# Binding the antirestriction protein ArdR with a minibinder

The site on the bacterial protein ArdR poses a mixed chemical problem. A strand offers backbone hydrogen bonds amid aromatic side chains, while positive and negative charges sit close together beside it. A binder has to cover the greasy surface and also accommodate both kinds of charge.

Target sequence: MDKIIKLNKLIKIAERWRKVNKEYEAGVVLIWGSKAYGWKDQLRDPHQERPGAIAVDAAGQVFEAQGGDDYNGAKCWIRMKDSGVVN

Starting binder, 88 residues: DEVRELKQTMKLPDGRIADIVMILELEDGIYTLTVKIKVGKRVDILTLYDVDLKDPEVLARIEKKIGKYSPDKAKEVAREMFEEIISQ

Every structure and outcome here is computed, and none is measured in a laboratory. Each candidate is compared with the template, the best design so far.

At the start, the binder's fourth strand pairs with the target's backbone: binder Val43, Ile45 and Thr47 hydrogen-bond to target Asp41, Trp39 and Tyr37, respectively. The binder's first helix adds contacts through Lys65 and Lys68.

## Arg42→Ala and Ile45→Met

Do Arg42→Ala and Ile45→Met loosen the binder's hold? Yes, the predicted hold is weaker, so the template stays.

Binder Arg42 forms a salt bridge with target Asp45, and binder Ile45 rests against target Tyr24 and Trp39. Alanine cannot make that bridge, and methionine is more flexible and less suited to a strand than isoleucine. The candidate has no reliable placement on the target, and either change could be responsible.

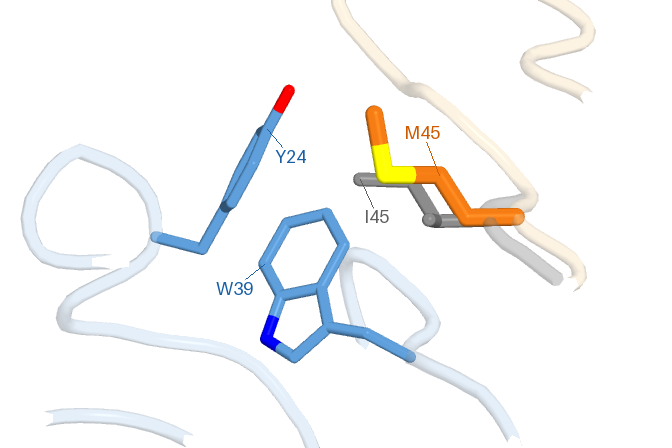
Ile45→Met, laid onto the earlier design's pose near target Tyr24 and Trp39, with the old side chain gray, the new one orange and target residues blue. Only one of the repeated predictions is pictured each time, with dashes for its possible hydrogen bonds; a bond that most other predictions lack is treated as absent in the text.

## Lys41→Ile and Arg42→Asn

Would Lys41→Ile with Arg42→Asn make a stronger or weaker binder? Weaker, by prediction, and neither change is kept.

Binder Lys41, in a loop, only grazes target Asp41, while binder Arg42 lies against target Arg44 and pairs with target Asp45. Together the changes remove two positive charges and shorten both side chains. The binding arrangement becomes uncertain, and their effects cannot be separated.

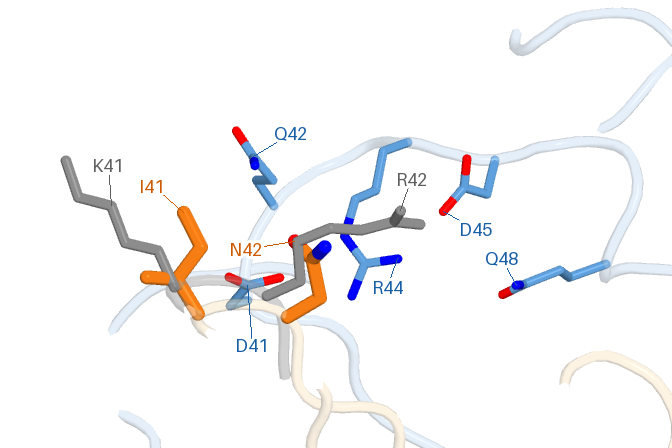
Arg42→Asn and Lys41→Ile, with target Asp41, Arg44 and Asp45.

## Thr47→Val and Lys64→Arg

How do Thr47→Val and Lys64→Arg affect binding strength? Computed strength is about the same, and the template stands.

Valine shares threonine's branched shape, keeps the backbone bond to target Tyr37 and adds packing against that residue. In the helix, binder Lys64 brushes target Arg50 and Asp70, whereas arginine finds no lasting partner.

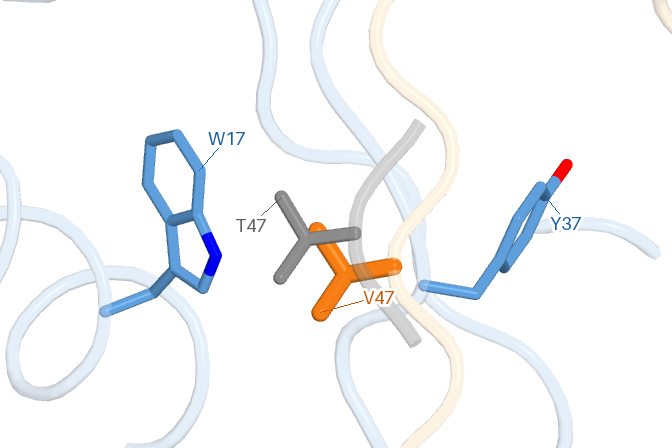
Thr47→Val, with target Trp17 and Tyr37.

## Lys68→Arg

What is the verdict on Lys68→Arg? Neutral in the prediction, so lysine remains.

Both side chains lie against target His47 and Gln48, and the hydrogen bond simply moves from the backbone of the first to that of the second. Either long, positive residue appears to serve.

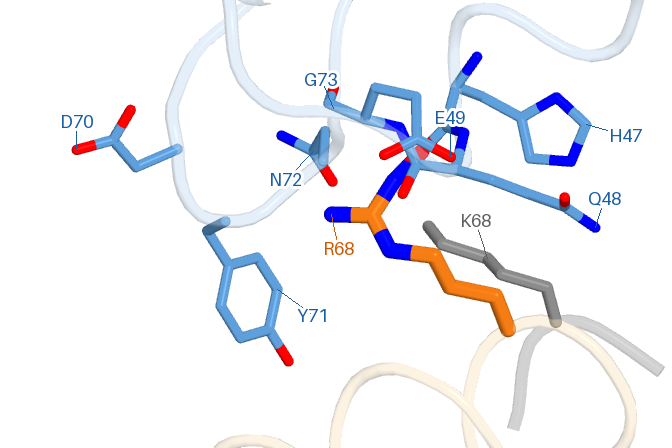
Lys68→Arg, with target His47, Gln48 and Glu49.

## Arg42→Glu

Which way does Arg42→Glu shift affinity? Neither way: predicted affinity is essentially unchanged, and the template is retained.

Glutamate gives up the salt bridge to target Asp45 but still packs against target Arg44, now without a like charge facing it. These effects may cancel. Length may matter more than charge here, although the shorter alanine and asparagine appear only alongside other changes.

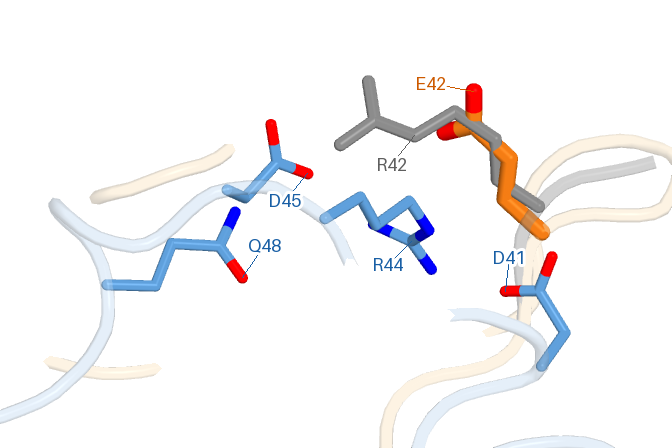
Arg42→Glu, with target Arg44 and Asp45.

## Val43→Pro

Does the Val43→Pro candidate bind more tightly than the template? No, modelled binding is weaker, and valine stays.

Binder Val43 leans on target Trp39, and its backbone hydrogen-bonds to target Asp41 and Arg44. Proline has no backbone NH to donate and fits poorly within a strand. Disrupted pairing probably explains why no dependable pose emerges.

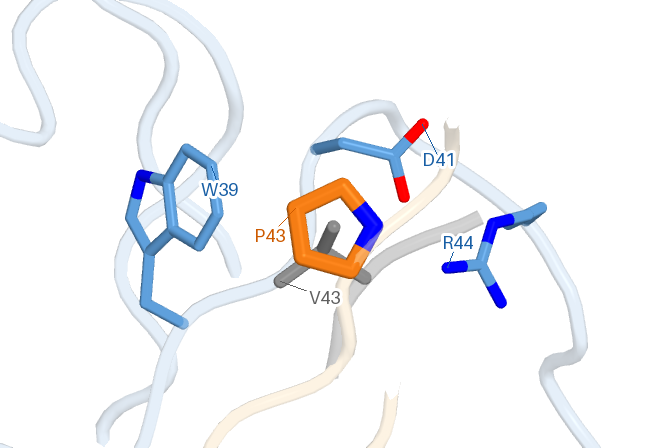
Val43→Pro, laid onto the earlier design's pose near target Trp39, Asp41 and Arg44.

## Lys65→Phe

Does Lys65→Phe reduce the binder's grip? No, the predicted grip becomes firmer, and this candidate is the new template.

Binder Lys65 loses its salt bridge to target Glu49, and phenylalanine makes no steady target contact. However, binder Lys68 takes over the bridge, and binder Thr47 gains a hydrogen bond to target Trp17. The benefit seems indirect, perhaps through a shift in how the helix sits.

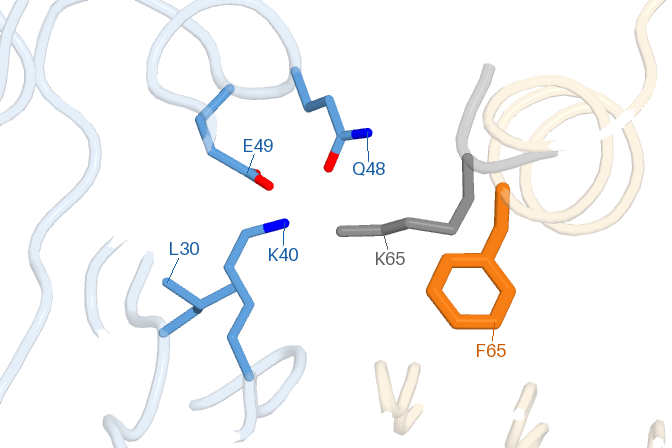
Lys65→Phe, with target Leu30, Lys40, Gln48 and Glu49.

## Glu27→Ser

Would Glu27→Ser give a stronger or weaker binder? Neither: predicted binding is comparable, and the change is set aside.

This position in the binder's second strand has no persistent contact with the target before or after, which fits the lack of effect.

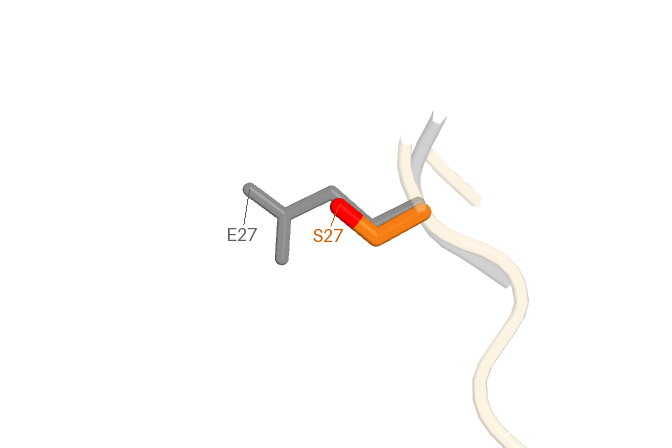
Glu27→Ser, with no target residue close enough to draw.

## Thr47→Met

What does Thr47→Met do to binding strength? Modelled strength holds about level, so threonine remains.

Methionine trades the hydrogen bond to target Trp17 for packing against it, and the backbone bond to target Tyr37 survives. Binder Lys68 also loses its bridge to target Glu49. The new packing may offset these losses, or the lost bonds may contribute little.

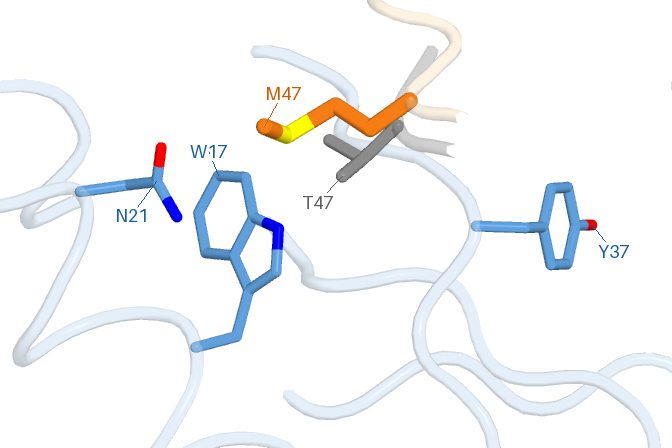
Thr47→Met, with target Trp17, Asn21 and Tyr37.

## Lys41→Arg

How does Lys41→Arg fare? It is computed to be neutral and is not adopted.

The binder's loop keeps its positive charge, and arginine, like lysine, only skims target Asp41.

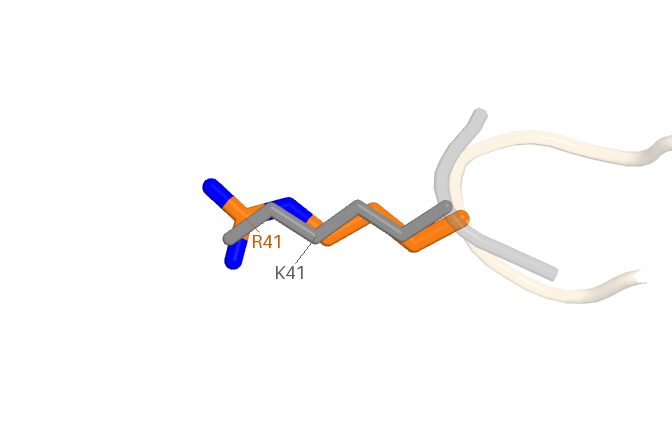
Lys41→Arg, with no target residue close enough to draw.

## Arg61→Ile

In which direction does Arg61→Ile move affinity? Expected affinity stays about where it is, as does the template.

Binder Arg61, in the helix, has only a glancing contact with target Tyr37, and isoleucine makes no steady one. Binder Lys36 also stops packing against target Tyr24. Both contacts seem peripheral.

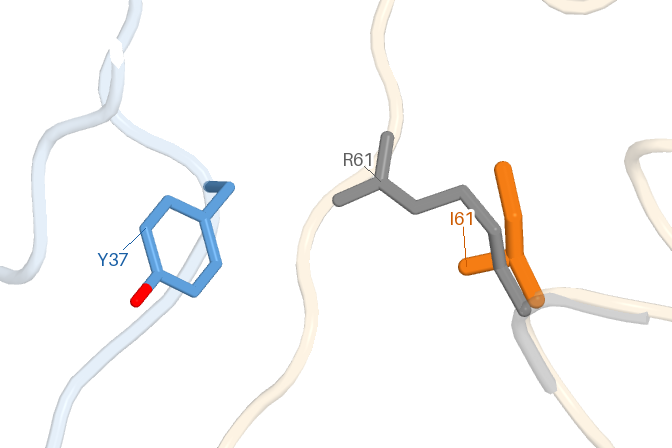
Arg61→Ile, with target Tyr37.

## Asp44→Asn

Does the Asp44→Asn candidate bind more tightly? No, predicted binding is weaker, so aspartate is kept.

In the template, binder Asp44 forms salt bridges with both target Lys40 and Arg44, despite the like charge of target Asp41 nearby. Asparagine has nearly the same shape but no charge, and the candidate's position on the target becomes uncertain. This points to the negative charge as an anchor.

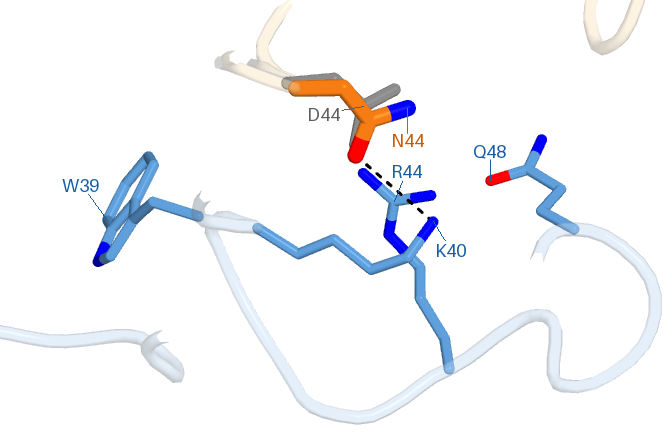
Asp44→Asn, with target Trp39, Lys40 and Arg44.

## Ile37→Gln and Lys64→Arg

Do Ile37→Gln and Lys64→Arg weaken the hold? No, the predicted hold is far firmer, and both enter the template.

Neither binder position, in the third strand and the helix respectively, touches the target steadily before or after. Elsewhere, binder Tyr69 gains a hydrogen bond to target Arg44, while binder Lys36 loses its packing on target Tyr24. These contacts hardly explain so large a gain. Neither change is tested alone, so the credit belongs to the pair.

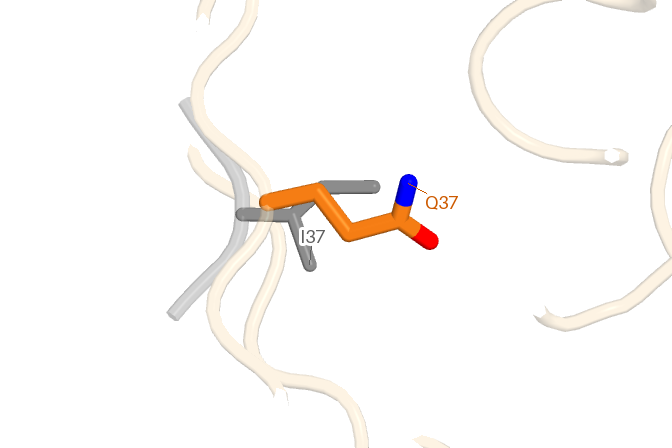
Ile37→Gln, with no target residue close enough to draw.

## Asp52→Pro

Would Asp52→Pro make the binder stronger or weaker? Stronger, by prediction, and proline joins the template.

Neither residue at this binder loop position makes a lasting target contact, so the interface offers no explanation. Proline may stiffen the loop between the pairing strand and the helix.

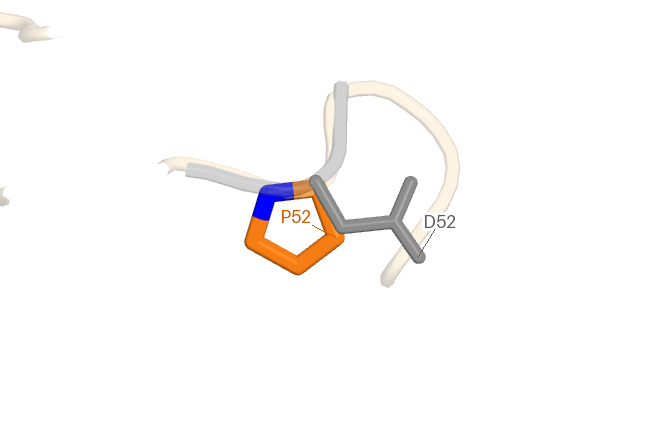
Asp52→Pro, with no target residue close enough to draw.

## Lys41→Asp and Thr47→Val

What is the impact of Lys41→Asp with Thr47→Val? Computed binding strength falls sharply, and the template stays.

The new aspartate only grazes target Asp41 but brings a like charge toward it. Valine keeps the backbone bond to target Tyr37 and loses the hydrogen bond to target Trp17, while binder Lys68 loses a backbone hydrogen bond with target Gln48. Earlier templates tolerate valine or methionine at binder position 47, which casts suspicion on the charge reversal without proving it responsible.

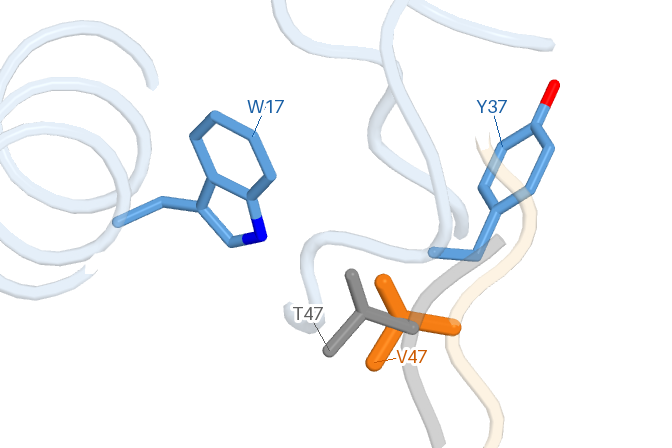
Thr47→Val, with target Trp17 and Tyr37.

## Arg42→Glu and Tyr69→Arg

What is the verdict on Arg42→Glu with Tyr69→Arg? Detrimental in the prediction, so neither is carried forward.

Glutamate still packs on target Arg44 but faces target Asp45 as a like charge. At binder position 69, arginine replaces a hydrogen bond to target Arg44 with likely repulsion. Binder Lys68 again loses its bond with target Gln48. Since Arg42→Glu alone is neutral on the starting template, Tyr69→Arg is the likelier cause, though it is not isolated.

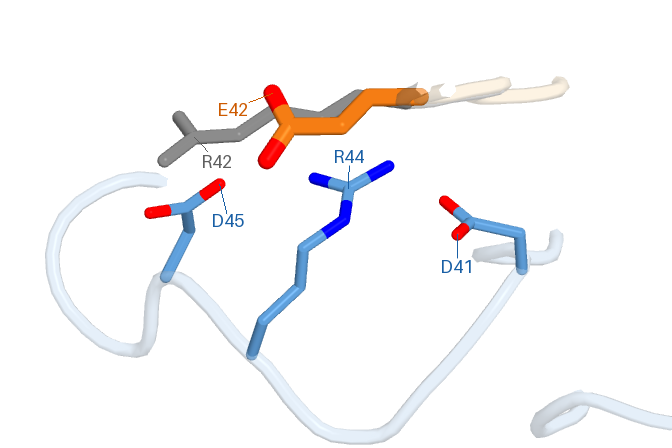
Arg42→Glu, with target Asp41, Arg44 and Asp45.

## What ArdR wants from a binder

The best design carries Ile37→Gln, Asp52→Pro, Lys64→Arg and Lys65→Phe. It is predicted to bind far better than the start, with a confidently modelled interface.

Final binder: DEVRELKQTMKLPDGRIADIVMILELEDGIYTLTVKQKVGKRVDILTLYDVPLKDPEVLARIERFIGKYSPDKAKEVAREMFEEIISQ

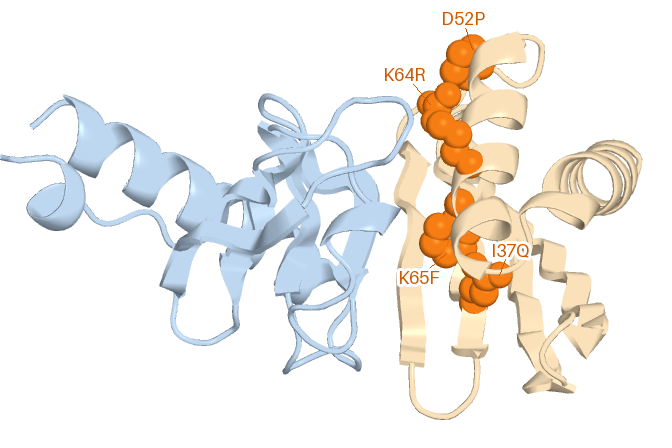
The final complex, with the target pale blue, the binder pale orange and side chains that differ from the start as orange spheres.

None of the four retained residues contacts the target steadily, so their benefit is probably indirect. The interface itself rests on the binder's fourth strand, supported by the helix.

The predictions favor unbroken backbone pairing at binder positions 43, 45 and 47. Branched, hydrophobic Val43 and Ile45 cover target Trp39, with Ile45 also reaching target Tyr24 and Trp17. Binder position 44 needs a negative side chain for target Lys40 and Arg44. Binder position 47 accepts threonine or methionine beside target Trp17, and position 42 tolerates arginine or glutamate against target Arg44. In the helix, the predictions favor a long, positive residue at position 68 near target Gln48 and Glu49, and tyrosine at 69 to hydrogen-bond with target Arg44.

They argue against proline at binder position 43 and against removing the charge at 44. More tentatively, because the evidence comes from paired changes, they disfavor losing the positive charge at binder position 41, short side chains at 42, methionine at 45 and a positive charge at 69.